Side chains and strand pairing in a minibinder for ribosomal RNA large subunit methyltransferase H

The target is ribosomal RNA large subunit methyltransferase H, a bacterial enzyme that methylates ribosomal RNA. The site is an exposed strand of its sheet, together with flanking helices rich in lysine. All structures and binding outcomes here are computed predictions, and none comes from an experiment.

Target sequence: MLKINIITVGKVKEQYINDGIKEFSKRLSKYVSLKIVELAEEADNATSVDIESNRILAYLEKTKGYTILLDLKGKELDSVELSNKISKLTINYSEISFLIGGSKGINNMVREKCDYSLCFSKFTFPHQLFRLILLEQIYRSICIINNIKYHK

Starting binder, 92 residues: MKFEKERIASDGSRISIELSVDDDNEVTATLRIRRVGLPADDIVDTGFPENDEFLDELFDFLLVILSPEDDEAIKLVEEAKRVARLLLASNQ

A model of the two together, with the target as the first chain:
């Protein structure tokens, strides 16, 4: 079964966002092995991006497979294109990781570790809400791949 | 329903696993790691799929994250895995 890791920095504090994450996680768990990694956020200072990036690198080192960075400078895909990319990746990878950096960003060492950079939208979203949006789009991709009525 | 167990790893990190059963009878696991000198926890949240294969994969992954050679991590993961299997069996 496909393994999907969601690697993030910082805590989701809003209950309605946590409820949404739980809902899509339940739906996804029928089709994939889902793990959500929430790394501790540093206080905002000159070294916090590098400290957070080093924690991300440590977790990426413990995972295998293909890593997709969510990045405003990444390549834009629509939902069908994303589903096709995931489907093609499963030919050679049993594990796909999606990385959402902290609100302060990530350093170049993390960027170089990632195999692909993906942009969902040029809009700026609250970091917590973006985590939910990512889970919804992964679920949408699974529905497209498996011919489950959800995407129109 | 909840199960929670905490141990101190050999490097001084505070490690814990929490298992809970939600209203849909799904077991979830949360791993928390408080590393020495850091102000906040790393957290790994997972949903349990409905079969034993995913349980083994999940707990193998949690052990790798914690440290596969640390006796306290091994004890914590093995206890949590045993309890998770019991929780799944009782929910059938």
């Amino acid at each position: 079964m496909l393994k999907i890791n969601i690697i993030t920095v910082g805590k989701v504090k809003e209950q309605y966002i946590n409820d949404g994450i739980k809902e899509f996680s339940k739906r996804l768990s029928k089709y994939v092995s889902l793990k959500i990694v929430e790394l501790a956020e540093e206080a905002d200072n000159a070294t916090s991006v590098d400290i957070e990036s080093n924690r991300i690198l440590a977790y990426l080192e413990k995972t295998k497979g293909y890593t997709i960075l969510l990045d405003l400078k990444g390549k834009e895909l629509d939902s069908v294109e994303l589903s096709n990319k995931i489907s093609k990746l499963t030919i050679n990878y049993s594990e796909i990781s999606f990385l959402i950096g902290g609100s302060k960003g990530i350093n170049n060492m993390v960027r170089e570790k990632c195999d692909y950079s993906l942009c969902f939208s040029k809009f700026t979203f609250p970091h917590q809400l973006f985590r939910l949006i990512l889970l919804e789009q992964i679920y949408r991709s699974i529905c497209i791949i498996n011919n489950i009525k959800y995407h129109k | 329903m909840k199960f929670e167990k905490e141990r101190i790893a050999s490097d001084g990190s505070r490690i814990s696993i929490e298992l809970s059963v939600d209203d849909d009878n799904e077991v979830t696991a949360t791993l928390r790691i408080r590393r020495v000198g850091l102000p906040a926890d790393d957290i790994v949240d997972t949903g349990f799929p409905e079969n034993d294969e995913f349980l083994d994969e999940l707990f193998d992954f949690l052990l790798v994250i914690l440290s596969p050679e640390d006796d306290e991590a091994i004890k914590l993961v093995e206890e949590a895995k045993r309890v998770a299997r019991l929780l799944l069996a009782s929910n059938q």

At the start, the binder's fourth strand runs along the target's strand, with binder I43 and D45 making backbone hydrogen bonds to target E38 and I36. The binder's first helix sets F54, F61 and I65 against target M1, K35 and Y59. Each trial modifies the parent, meaning the best design so far, and replacements always refer to binder residues.

What does I43->V/V44->M do in the fourth strand? Computed binding goes down. In the parent, I43 pairs with target E38 and V44 rests on target V37, whereas the variant cannot be placed reliably. Either the shorter valine or the longer methionine could disturb this fit.

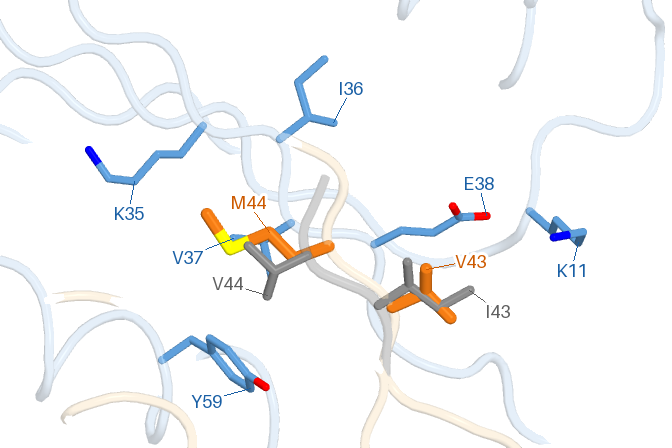
I43->V/V44->M overlaid on the parent's pose near target V37 and E38, with old side chains gray, new ones orange and target residues blue. Here and below, any dashes link polar atoms that lie close in one sampled model; the text counts only contacts that most of the models share.

How does A40->G/D42->N fare at the entrance to that strand? It is a poorer predicted binder, with no dependable pose. The parent's A40 touches the target's A40, while its D42 lies against target L39 and bonds to the backbone of target A40. Added flexibility or lost charge might be responsible.

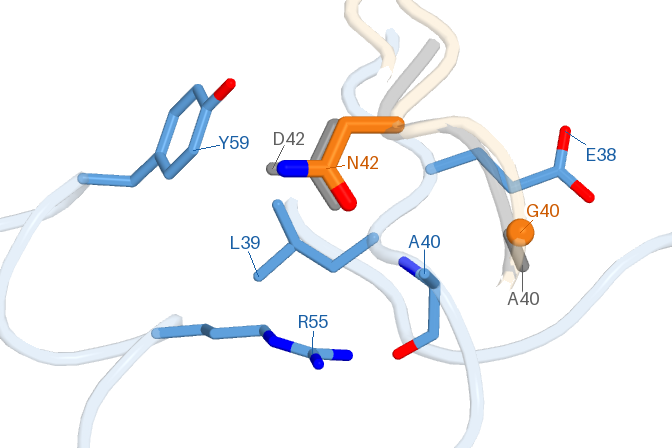
A40->G/D42->N overlaid on the parent's pose near target L39, A40 and R55.

What follows from E50->K/F61->E, in a loop and the first helix? Predicted affinity increases greatly, and this becomes the parent. F61 only leaned on target K35, but E61 lies against target K3 and K35 and forms salt bridges with both. Binder T46 also gains a hydrogen bond to the backbone of target L34. Position 50 has no lasting contact before or after, so matching an acid to the lysines is the likelier cause, although the replacements are not tested separately.

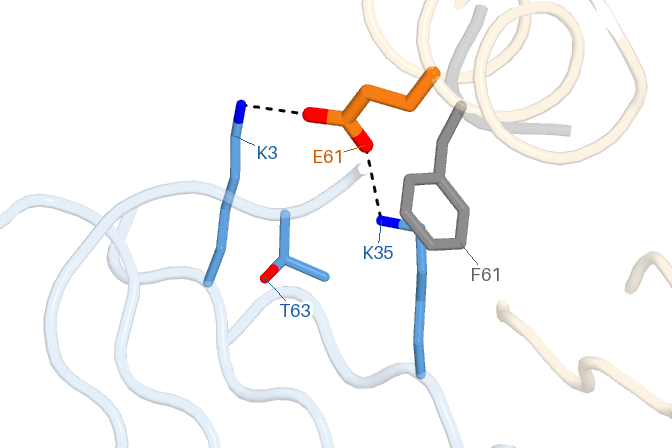
F61->E with target K3, K35 and T63.

What does reversing a strand charge with D41->R do? It is predicted to be damaging. D41 only grazes target E38, L39 and A40, and arginine finds no steady partner. The pose shifts, and binder L38 leaves target R55. An extra positive charge may be unwelcome near this basic surface, but no direct contact shows it.

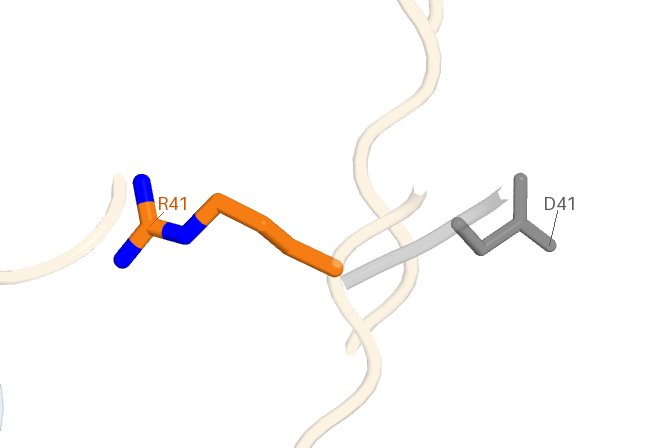
D41->R, with the parent overlaid on the variant's pose.

How does T46->M compare at the strand's other end? It underperforms in silico. Methionine still touches target K35, but the hydrogen bond to the target L34 backbone disappears, and binder E61 no longer nestles against that lysine. In this pose, the small, polar threonine seems the better fit.

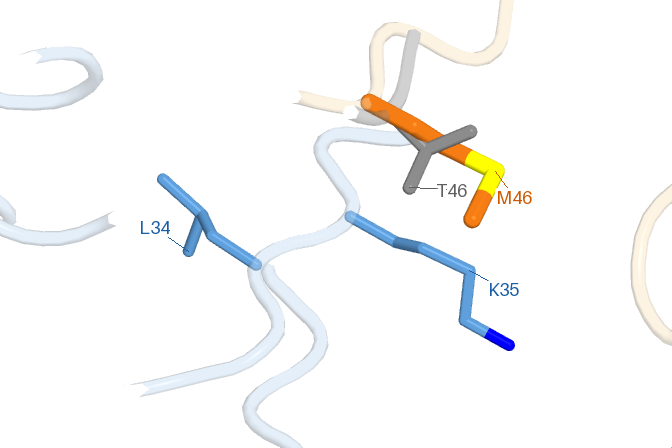
T46->M with target L34 and K35.

And what about T46->K? Computed binding goes down sharply, and no reliable pose remains. Threonine sits against target K35 here, so lysine plausibly brings like charges together while giving up the bond to target L34.

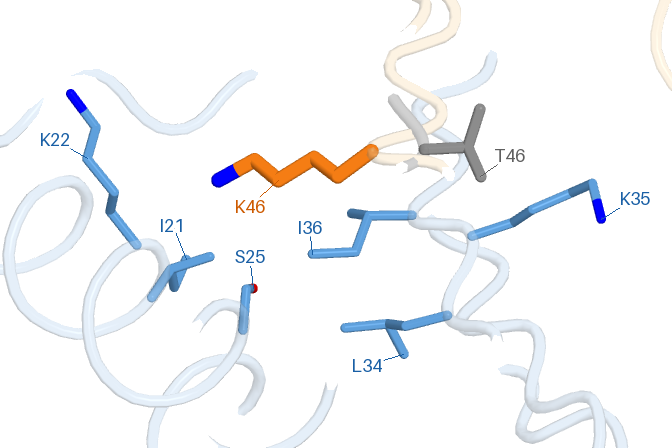
T46->K overlaid on the parent's pose near target K22, L34 and K35.

What happens with the combination T46->K/E61->W? The result is a far poorer predicted binder. It adopts a different pose, in which K46 merely brushes target S29 and W61 has no steady contact. The salt bridges to target K3 and K35 are gone, but since T46->K alone is already very costly, tryptophan's share is unclear.

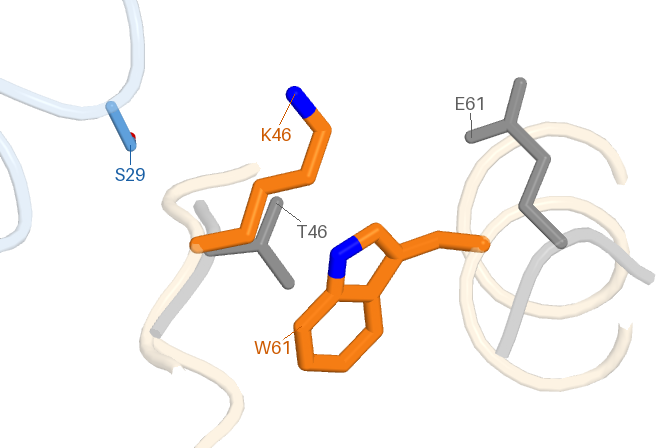
T46->K/E61->W near target S29, with the parent overlaid on the variant's pose.

How does the middle of the strand respond to I43->Y/V44->D? Predicted affinity decreases steeply, and the variant's placement is uncertain. The parent's I43 pairs with target E38, and its V44 contacts target K35 and V37. Both are beta-branched residues that favor strands. Aspartate is a poor strand former and tyrosine is bulky, so either could upset the pairing.

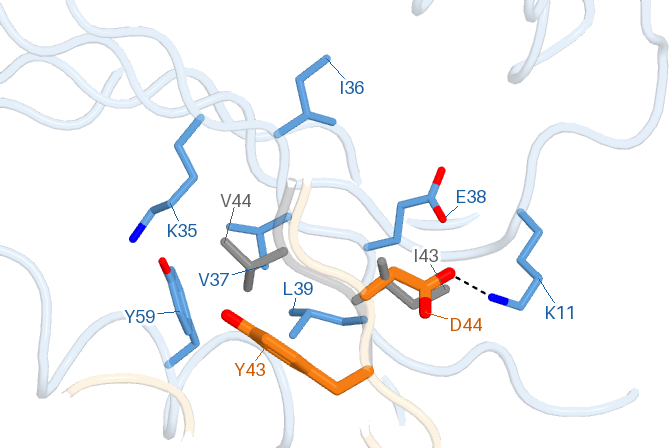
I43->Y/V44->D with target K35, V37, E38 and Y59.

What is the effect of D45->I, one position along? It strongly outperforms the parent in silico and takes its place. D45 paired with the backbone of target I36, whereas isoleucine lies against target K35 and V37. The pose shifts, so that binder T46 now pairs with target I36, and binder D22 and D24 form salt bridges with target K22. A branched hydrocarbon probably suits valine and the lysine's carbon chain better than an acid does.

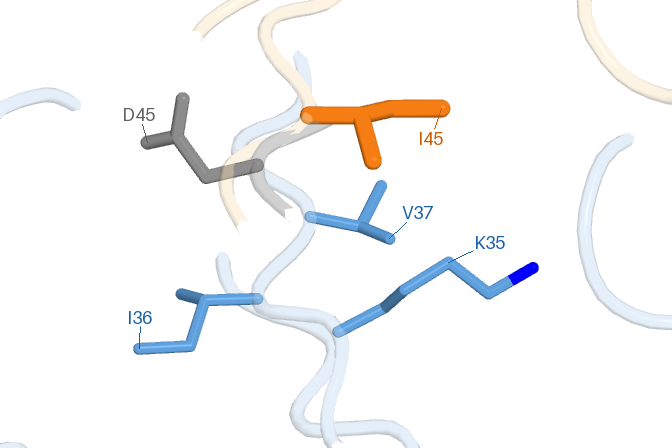
D45->I with target K35, I36 and V37.

Where does P39->Y/T46->E leave the new parent? Computed binding is about the same, so the pair is not kept. In the loop, proline only skimmed target E42 and R55, and tyrosine has no steady partner. E46 preserves the bond to target I36, which runs between backbones and needs no particular side chain.

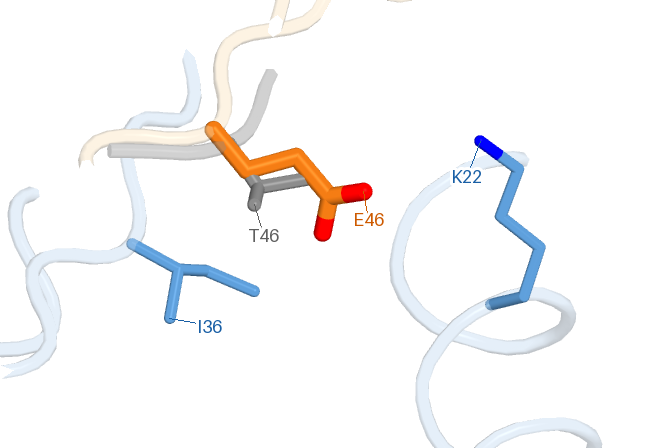
T46->E with target K22 and I36.

What comes of D42->S/F54->E, in the strand and first helix? The pair is predicted to be advantageous and is carried forward. Serine retains the backbone pairing with target A40, while position 54 trades contact with target K35 for a hydrogen bond to target S33. Binder E26 gains a salt bridge to target K22, and binder D41 and I43 settle against target R55 and V37, although a few other contacts lapse. Neither replacement can be credited alone.

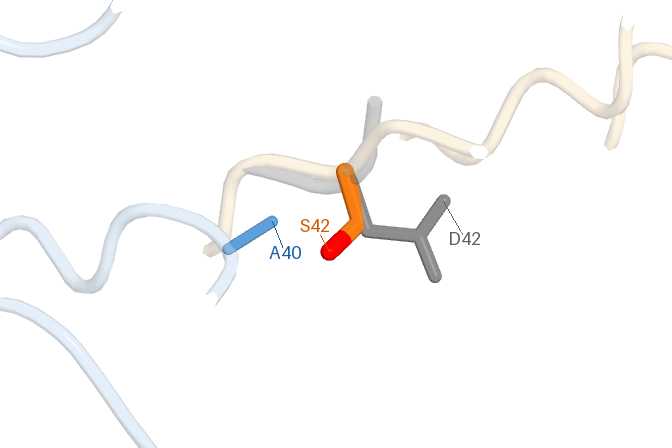
D42->S with target A40.

Does V44->R change anything? Predicted affinity is essentially unchanged, and the parent stays. Arginine keeps the backbone bond to target E38 and adds a salt bridge to it, but also approaches target K11. The attraction and repulsion may cancel.

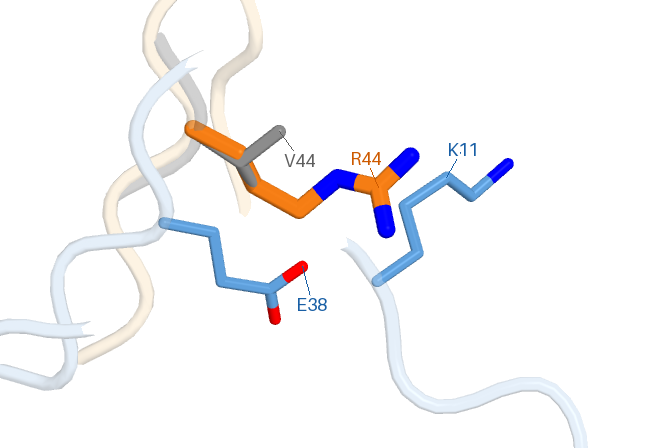
V44->R with target K11 and E38.

How does F48->R fare in the loop after the strand? It is predicted to be tolerated, with no gain to carry forward. Phenylalanine covers target S25, K26 and S29, while arginine reaches only K26 of these. Binder L58 and E61 pick up contact with target K35, which may compensate.

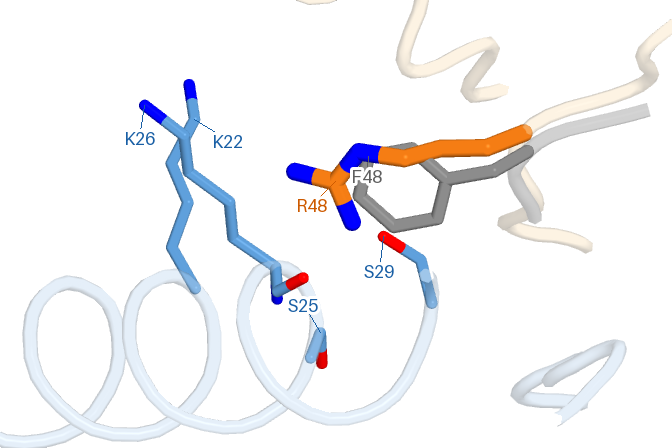
F48->R with target K22, S25, K26 and S29.

What does S42->D/E54->G do? Computed binding falls a long way. Aspartate still pairs with target A40, but glycine loses the hydrogen bond to target S33. Binder I43 also parts from target V37 and Y59, and binder E26 loses its salt bridge to target K22. The variant differs from the previous parent only in having glycine for phenylalanine at 54, which suggests that this helix position needs a side chain, for contact or for stability.

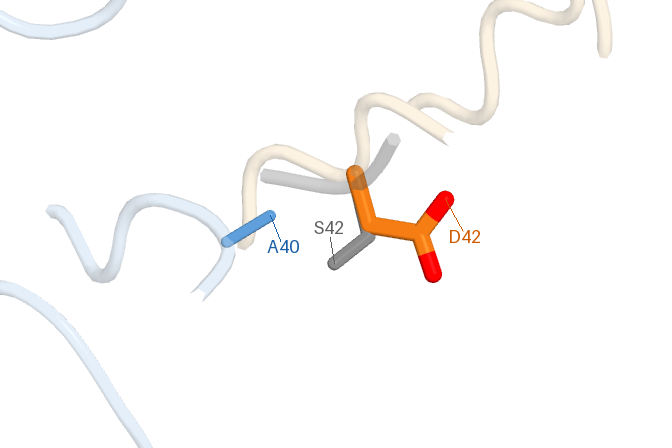
S42->D with target A40.

What does T46->K do in the present parent? This time predicted affinity holds level, and threonine is retained. Lysine keeps the backbone bond to target I36 and reaches target E38 for a salt bridge, while binder E54 loses its bond to target S33. The contrast with the earlier result probably reflects the shifted strand, which gives position 46 different neighbors.

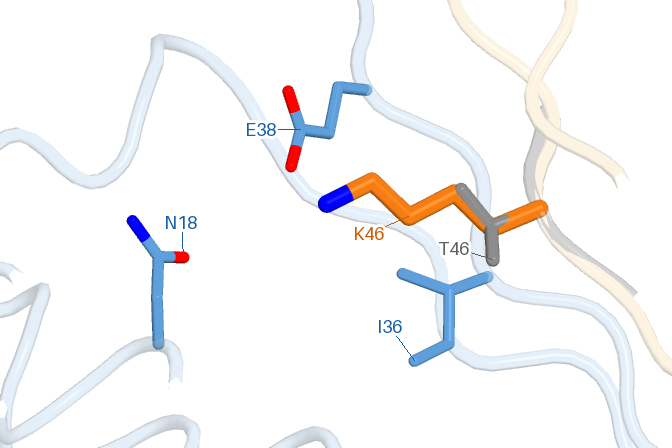
T46->K with target N18, I36 and E38.

How do the loop replacements A40->Q/F48->H compare? The variant performs much like the parent in silico and is not adopted. The backbone of binder A40 bonded to target R55, whereas glutamine makes only glancing contact with target E42 and R55. Histidine still covers target S25 and S29, though not K26. Both loop positions appear to allow some variety.

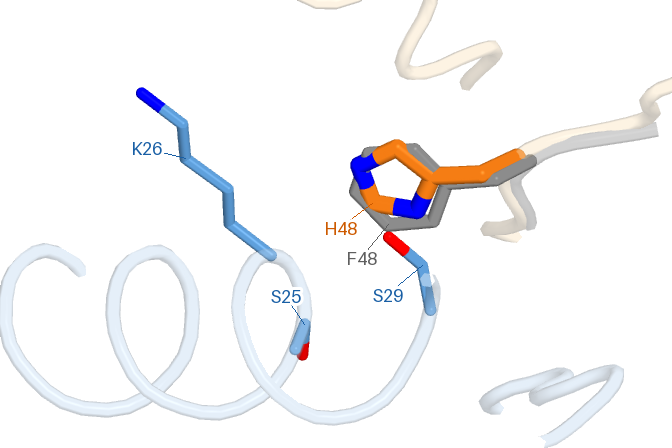
F48->H with target S25, K26 and S29.

What is the result of D41->A? Predicted affinity decreases. In this parent, D41 lies against target R55 and forms a salt bridge with it, while alanine makes no steady contact. The neighboring bond from binder A40 to that arginine also goes. An acid seems to suit this position, in keeping with the earlier cost of D41->R.

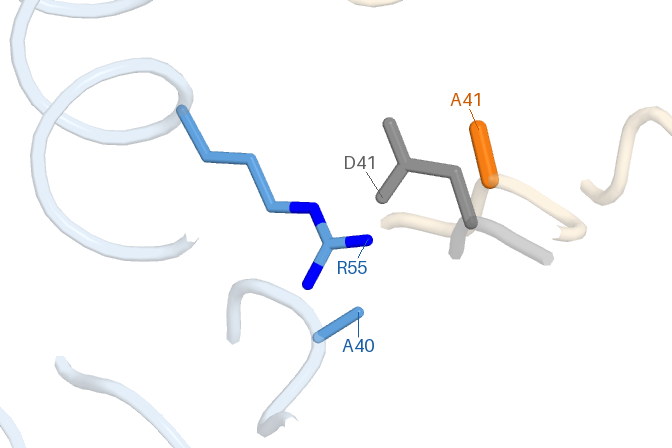
D41->A with target A40 and R55.

The best design overall carries D42->S/D45->I/E50->K/F54->E/F61->E. It is a far better predicted binder than the start, and its interface is modelled with confidence.

Its sequence: MKFEKERIASDGSRISIELSVDDDNEVTATLRIRRVGLPADSIVITGFPKNDEELDELFDELLVILSPEDDEAIKLVEEAKRVARLLLASNQ

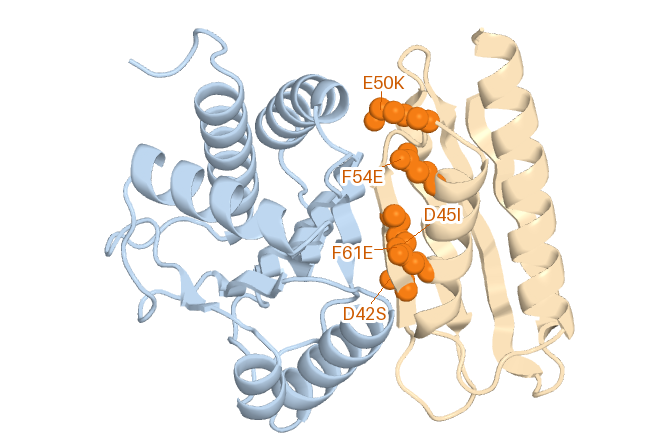
The whole final complex, with the target pale blue, the binder pale orange and side chains that differ from the start as orange spheres.

The predictions favor a binder strand that extends the target's sheet, with binder positions 42, 44 and 46 pairing through their backbones with target A40, E38 and I36. Between them, branched hydrophobic side chains are favored: I43 against target V37, L39 and Y59, and I45 against target K35 and V37. Once the strand sits this way, positions 44 and 46 accept long, charged side chains, although their added salt bridges bring no clear predicted gain.

Around the strand, the predictions favor acids facing the target's basic residues. Binder D41 meets target R55, binder E57 and E61 meet target K3 and K35, binder D22 and E26 meet target K22, and binder D24 meets target K26. Binder E54 bonds to target S33, and binder K50, initially without a partner, ends up bonding to the backbones of target S29 and V32. The predictions argue against removing the acid at 41, placing aspartate at 45 and, less certainly, using glycine at 54 or an aromatic residue at 61.